Target, the transcription regulator PadR N-terminal domain-containing protein from Amycolatopsis: MEISQLLKGVLDLAVLAVLRGEDGYGYDVLRRLRIAGLQEVGDASVYGTLRRLYKAGLLTSYVVPSEEGPHRKYYSLNEPGRQRLEESGQTWRTFATTMNSLLGEAA

Starting nanobody, numbered sequentially along the chain: QLQLVESGGGLVQAGGSLRLSCTASGRADRIGWFRQGPGKEREFVALINTASGKIYYADSVKGRFTISRDNAKNTLYLQMNSLKSEDTAVYYCAALERRRGTGALRAYWGKGTRVTVSS

Predicted complex (target, then binder):
């Protein structure tokens, strides 16, 4: 199983988790995902995920004008998004514990 | 933790004026106003770069709104003139700080103050 196939199943959760700490624009979110260890994540996937989560009512957005560069559209986690992150995070933790146990790793 | 408290919202007739105030518990790289109309996204209204003093306005409010601040009181103002029904929104005071090591900003928001412009 390629890491890119695993990412397809969890990218929504990863993006929500990044935004829990701080608002971010698209490239900023991509950079934070890669720094966290998701080096294979592509920019199109992250931008598409942000748009999908926004359309689903889990994010809000705002534009900040810039003195020296492009204005940037920031995404912010709203209350429905925080709830989704909490619920999906628990599902993930249970799943990850089960998978680690099946693989013979220490829990 | 930076705290922001807005005041001055209310009901006003079209063509009228209103002045919003925001007190801040600290300083930020940029400070200003955003608004969110019914069923709409939060949109930029006016911002001040606190170091340079440079001011930015959304095109929809240029010539009608004026942002200013009183540094002694750590208070930000938004003077709103020639109000239109389209200006009806919850107005949020905002402070933006540059995050260490990136070009990204962290936003702090007030609770908002409601402005209703009637025909």
């Amino acid at each position: 199983m390629e890491i890119s196939q695993l990412l397809k199943g969890v990218l929504d959760l990863a993006v929500l988790a990044v935004l829990r700490g701080e608002d971010g624009y698209g490239y900023d979110v991509l950079r934070r995902l890669r720094i966290a260890g998701l080096q294979e994540v592509g920019d199109a996937s992250v931008y598409g995920t942000l748009r999908r989560l926004y359309k689903a009512g889990l994010l809000t957005s705002y534009v900040v004008p810039s003195e020296e560069g492009p204005h940037r559209k920031y995404y912010s986690l709203n209350e429905p998004g925080r709830q989704r992150l909490e619920e999906s995070g628990q599902t993930w933790r249970t799943f990850a514990t089960t998978m680690n146990s099946l693989l013979g790793e220490a829990a | 933790q930076l705290q922001l408290v807005e005041s001055g919202g209310g009901l006003v007739q079209a063509g009228g004026s209103l002045r919003l105030s925001c007190t801040a518990s600290g300083r930020a790289d940029r400070i200003g106003w955003f608004r969110q109309g019914p069923g709409k996204e939060r949109e930029f209204v006016a911002l001040i770069n606190t170091a340079s003093g440079k001011i930015y306005y959304a095109d929809s409010v240029k010539g009608r709104f004026t942002i200013s601040r009183d540094n002694a009181k750590n208070t930000l103002y938004l003077q709103m003139n020639s109000l239109k029904s389209e200006d009806t929104a919850v107005y949020y005071c905002a402070a933006l700080e540059r995050r260490r090591g990136t070009g990204a900003l962290r936003a702090y928001w007030g609770k908002g103050t409601r402005v209703t412009v009637s025909s």

Every structure and every judgment about binding here came from prediction, and none was measured.

## Step 1: E97→R and L105→Y

Two substitutions in the binder's CDR3 loop, E97→R and L105→Y, together made the modelled interaction stronger and became part of the running best. Y105 kept the backbone hydrogen bond that leucine had made to target Y74 and added packing against target V64. Position 97 had no lasting contact with the target before or after its charge was reversed. This step alone could not show which substitution mattered.

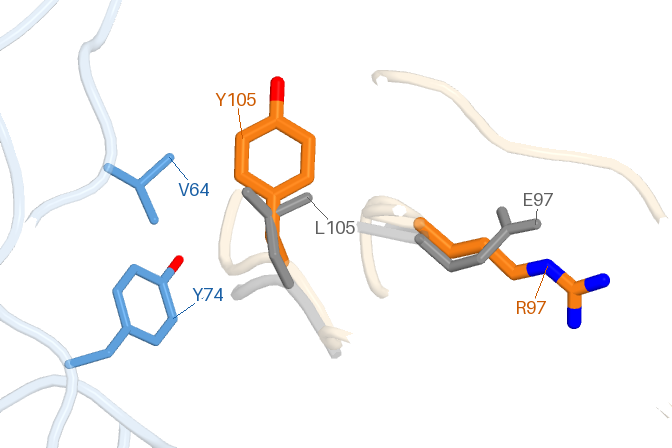
L105→Y and E97→R with target V64 and Y74, showing old side chains in gray, new ones in orange and target residues in blue. Dashes in these pictures mark polar contacts in a single prediction; the discussion ignores those that don't recur across predictions.

## Step 2: N49→Y

With N49→Y in CDR2, the modelled interaction got weaker. Asparagine had hydrogen-bonded to E67 in a target loop, whereas tyrosine only packed against it. The binder also shifted on the target, and among other changes its R99 lost a salt bridge to target D28. The ring may have been too bulky for a place suited to a short polar group, and N49 stayed.

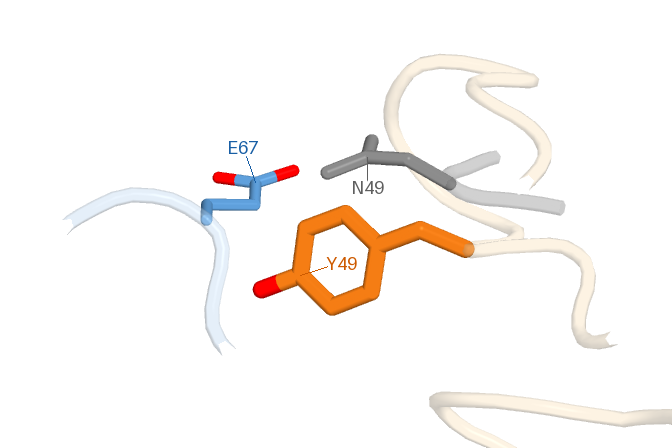
N49→Y with target E67.

## Step 3: R99→M

R99→M in CDR3 weakened the modelled interaction and was dropped. Arginine had formed salt bridges with target E22 and D28 and a hydrogen bond to the backbone of target D23. Methionine kept only the packing against E22, and binder R106 lost its hold on that glutamate. A positive charge in this acidic patch was apparently worth keeping, despite the like charge of target R32 nearby.

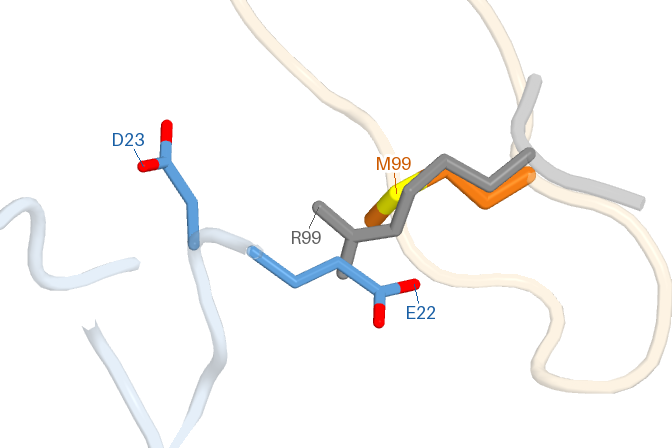
R99→M with target E22 and D23, the old binder overlaid on the new pose.

## Step 4: R30→Q and Y105→W

Pairing R30→Q in CDR1 with Y105→W gave a weaker modelled interaction than the running best. Glutamine lost arginine's hydrogen bond to the backbone of target P65 and only grazed target V64. Tryptophan kept the tyrosine's contacts and added packing against target Y74, while binder R99 lost its salt bridge to target D28. The lost polar contacts may have outweighed the packing, but neither substitution was tested alone.

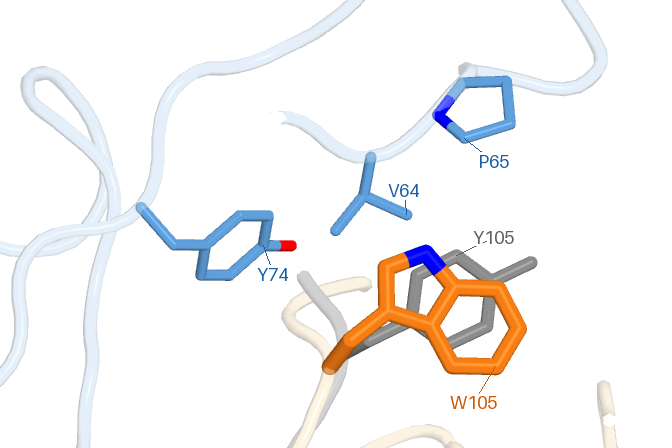
Y105→W with target V64, P65 and Y74.

## Step 5: A104→N

After A104→N in CDR3, the modelled interaction was weaker, so alanine remained. Its small side chain had rested against target Y25 and D28. Asparagine made hydrogen bonds to target E22, D28 and Y74, but the salt bridges from binder R99 to D28 and from binder R106 to E22 disappeared. The amide probably competed with its neighbours for the same carboxylates, so its new bonds came at a price.

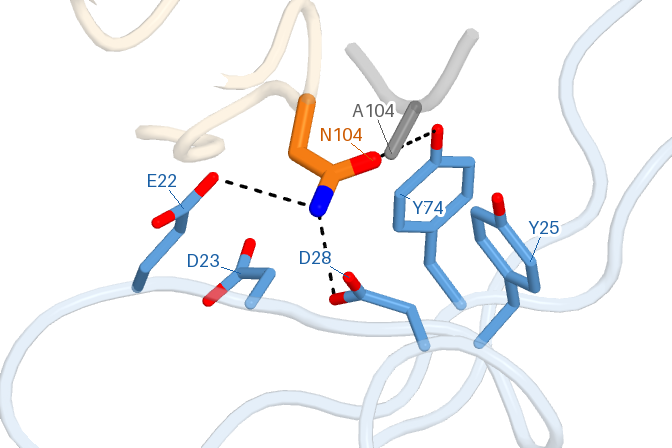
A104→N with target E22, D23, Y25, D28 and Y74.

## Step 6: Y56→N

Y56→N, at the far end of CDR2, strengthened the modelled interaction and was carried forward. Tyrosine had packed against target P65 and hydrogen-bonded to target E67, while asparagine hardly reached E67. Binder R30 and N49, however, both gained packing against that glutamate. Removing the ring may have let the target loop settle closer to those residues.

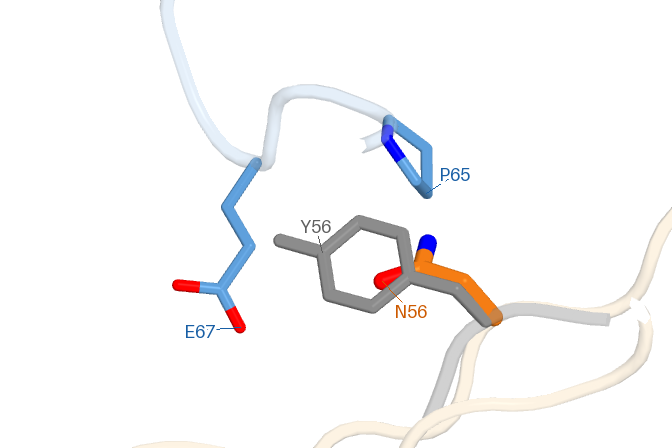
Y56→N with target P65 and E67.

## Step 7: L47→Y

The substitution L47→Y, in the strand leading into CDR2, made the modelled interaction much weaker and was discarded. Tyrosine still packed against target P65, as leucine had, and added packing and a hydrogen bond with target E67. Yet binder R30 and N49 lost their newly gained packing on E67. Crowding around this loop was a plausible cause, although the contacts did not explain the size of the drop.

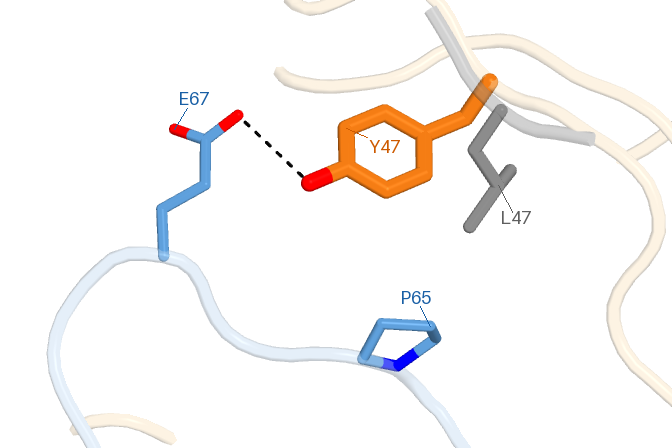
L47→Y with target P65 and E67.

## Step 8: N49→Q

Lengthening the binder's side chain with N49→Q left the modelled interaction weaker. Glutamine, like asparagine, hydrogen-bonded to target E67 and packed against it, but binder R30 lost its own packing there. Taken with the tyrosine of step 2, this suggested that side-chain size mattered even when the amide was preserved. The running best kept N49.

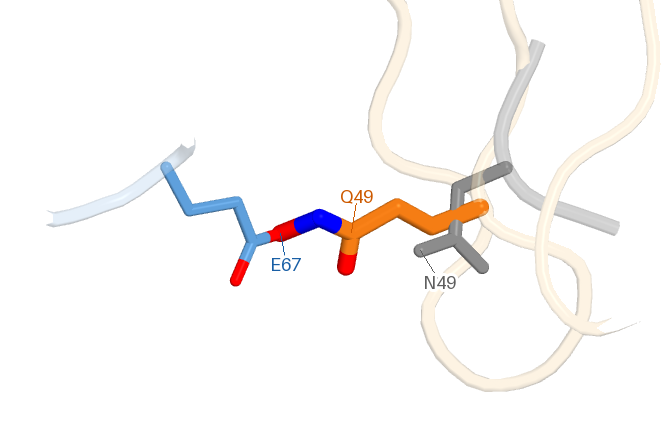
N49→Q with target E67.

## Step 9: G103→K

G103→K in CDR3 left the modelled interaction about the same. Glycine had only brushed target Y74, and lysine did no more. The position seemed to have room for a long charged side chain but offered it no partner, and glycine was retained.

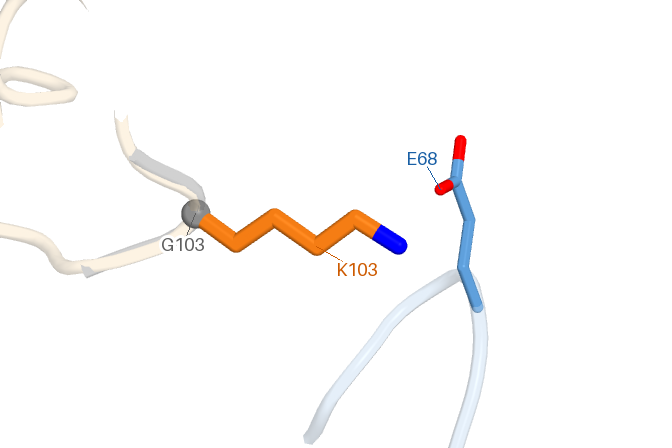
G103→K with target E68.

## Step 10: Y105→L

The reversion Y105→L made little difference to the modelled interaction, and Y105 stayed. Tyrosine's packing on target V64 and backbone hydrogen bond to target Y74 gave way to packing on Y74 and a backbone-to-backbone hydrogen bond with target D23. Since either residue served, the gain in step 1 probably came from E97→R. Reversing that charge may have suited the target's acidic surface even without direct contact.

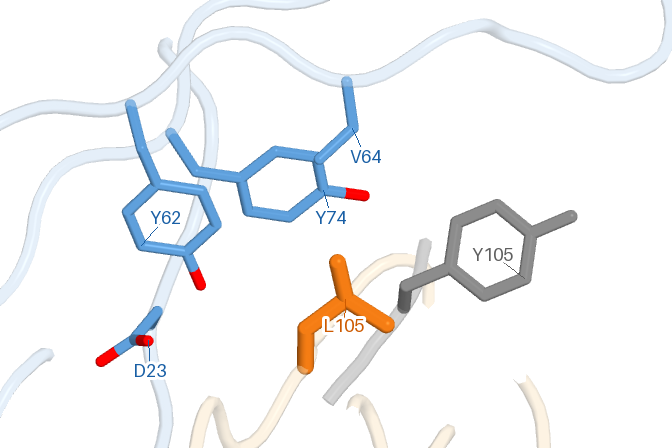
Y105→L with target D23, Y62, V64 and Y74.

## Step 11: R106→Q

With R106→Q in CDR3, the modelled interaction was essentially unchanged. Arginine's salt bridge and packing with target E22 were exchanged for packing and hydrogen bonds with target D23, including its backbone. Binder E41 also lost a hydrogen bond to target Y54. Gains and losses appeared to balance, and the running best kept R106.

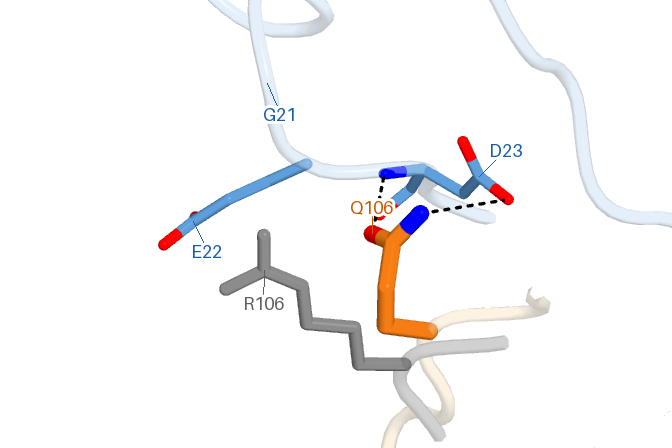
R106→Q with target G21, E22 and D23.

## Step 12: A107→L

A107→L, near the end of CDR3, produced a stronger modelled interaction and joined the running best. Alanine had packed against target Y62, and leucine reached target Y74 as well. A larger nonpolar side chain likely covered these strand tyrosines more fully. Elsewhere, binder E41 gained packing on target S61 and binder G101 a backbone hydrogen bond to target R31, while binder Y105 stopped packing on target V64.

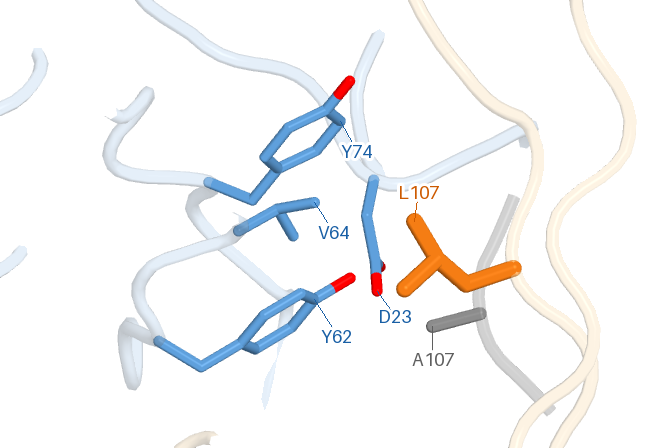
A107→L with target D23, Y62, V64 and Y74.

## Step 13: T102→S

After T102→S in CDR3, the modelled interaction held steady. Threonine had made only glancing contact with R31 on a target helix, and serine was similarly marginal beside target D28 and R31. The missing methyl group seemed to matter little, and T102 was kept.

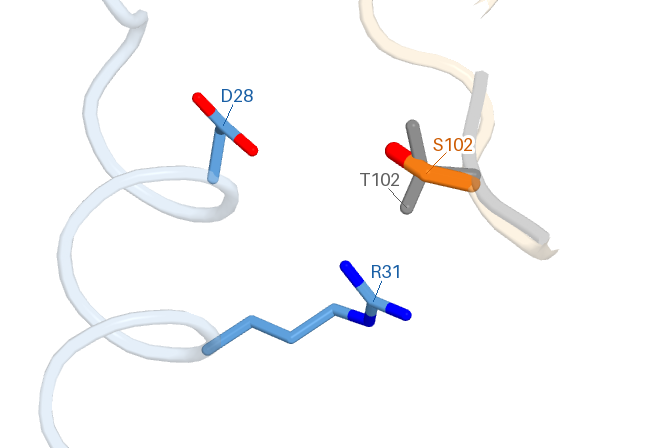
T102→S with target D28 and R31.

## Step 14: R106→H and L107→K

Together, R106→H and L107→K weakened the modelled interaction, and neither was kept. Histidine still packed against target E22, with a hydrogen bond replacing the salt bridge. Lysine kept leucine's packing on target Y62 and Y74 and also reached target D23. Placing a charge on that aromatic surface may have carried a desolvation cost, but its effect could not be separated from that of the histidine.

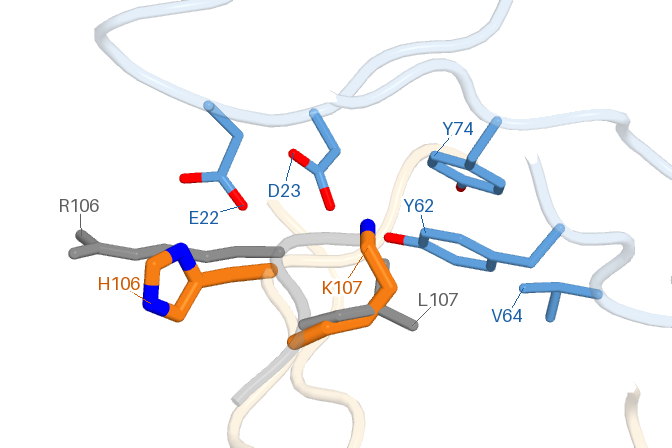
L107→K and R106→H with target E22, D23, Y62, V64 and Y74.

## Step 15: R106→S

R106→S made the modelled interaction neither stronger nor weaker. Serine hydrogen-bonded to target E22 in place of arginine's salt bridge and packing, and binder G101 lost its backbone bond to target R31. As in step 11, a neutral polar residue sufficed, suggesting that the charge at 106 was dispensable. With nothing gained, arginine stayed.

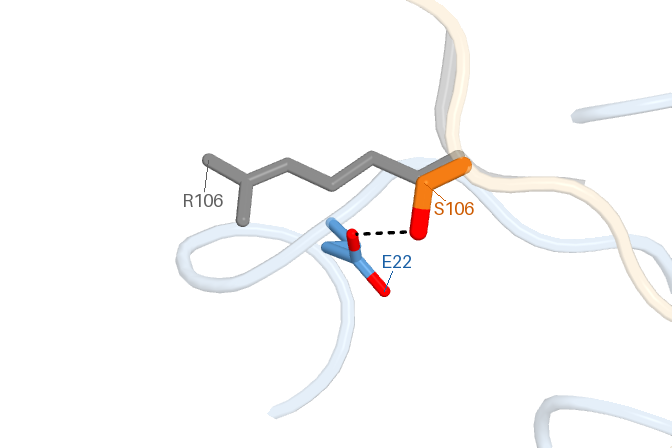
R106→S with target E22.

## Step 16: R30→L

The CDR1 substitution R30→L led to a weaker modelled interaction and was set aside. In the running best, arginine hydrogen-bonded to the backbone of target P65 and formed both a salt bridge and packing with target E67. Leucine scarcely met E67, and binder G101 lost its bond to target R31. This loop seemed to favor a long, charged hydrogen-bond donor.

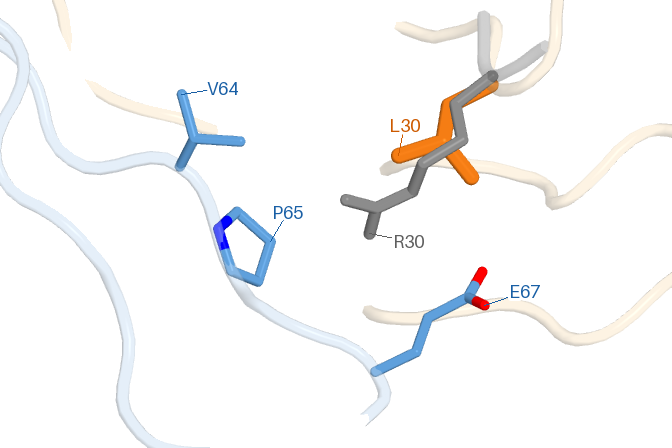
R30→L with target V64, P65 and E67.

## Step 17: R30→L and N56→Y

When R30→L was combined with the reversion N56→Y, the modelled interaction was again weaker than the running best. L30 lost arginine's contacts and made no stable ones of its own. Y56 packed against target P65 and E67, where asparagine had only skimmed P65. The restored ring evidently did not make up for the arginine, and the pair was dropped.

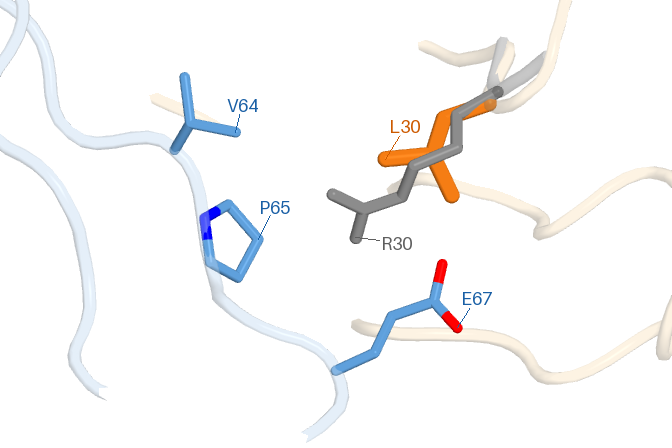
R30→L with target V64, P65 and E67.

## Step 18: A104→K and R106→F

A104→K with R106→F made the modelled interaction weaker, and neither was adopted. Lysine gave up alanine's packing on target Y25 and formed salt bridges with target E22 and D28, but lay near the positive target R32. Phenylalanine lost arginine's salt bridge and hardly met E22. Binder R99 lost its packing on E22 and its bridge to D28. As in step 5, a larger residue at 104 may have displaced R99, though the pairing left the cause uncertain.

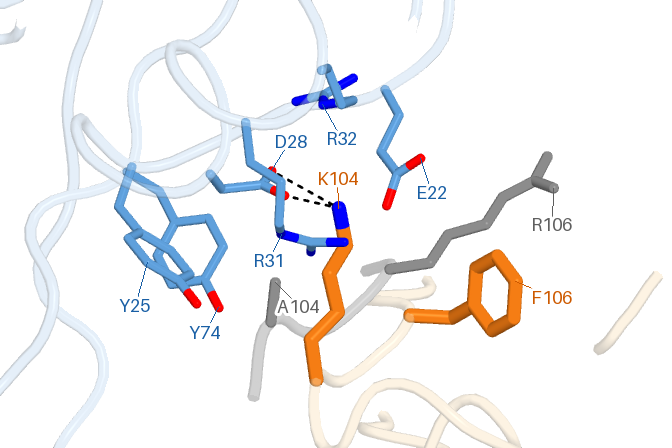
A104→K and R106→F with target E22, Y25, D28, R31, R32 and Y74.

## The final design and what the target favored

The best design overall came from step 12: QLQLVESGGGLVQAGGSLRLSCTASGRADRIGWFRQGPGKEREFVALINTASGKINYADSVKGRFTISRDNAKNTLYLQMNSLKSEDTAVYYCAALRRRRGTGAYRLYWGKGTRVTVSS

It carried E97→R, L105→Y, Y56→N and A107→L. Its modelled interaction was much stronger than that of the starting nanobody, and its interface was predicted with confidence.

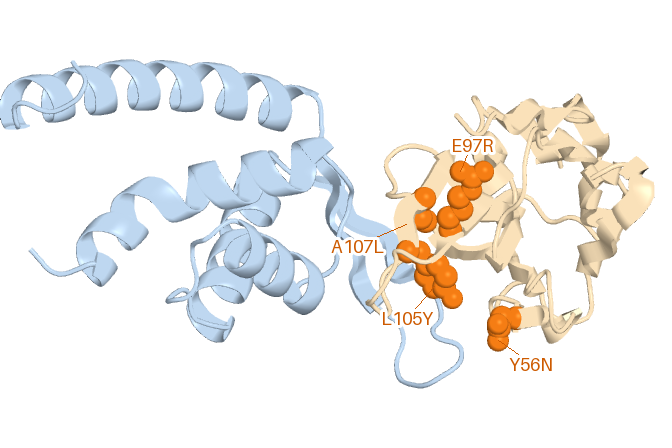
The final complex, with the target in pale blue, the binder in pale orange and side chains that differ from the start as orange spheres.

The predictions favored arginines facing the target's acidic regions, with binder R99 at E22 and D28, and binder R30 at E67 and the P65 backbone. Arginine also seemed preferable to glutamate at binder position 97. Beside target E67, they favored short polar asparagines at binder positions 49 and 56.

Nonpolar contact came from binder F44 and L47 on target P65, binder W109 on target Y62, and the favored leucine at 107 across target Y62 and Y74. Binder E41 hydrogen-bonded to target Y54 and S61, although it, like F44 and W109, was never varied. A small alanine suited binder position 104, while 102, 103, 105 and 106 tolerated the single substitutions tried.

The predictions argued against removing the binder's charge at 30 or 99, enlarging 47, 49, 56 or 104, and, less certainly, placing a charge at 107. On this target, a side chain that gained contacts while disturbing those of its neighbours often made the modelled interaction weaker.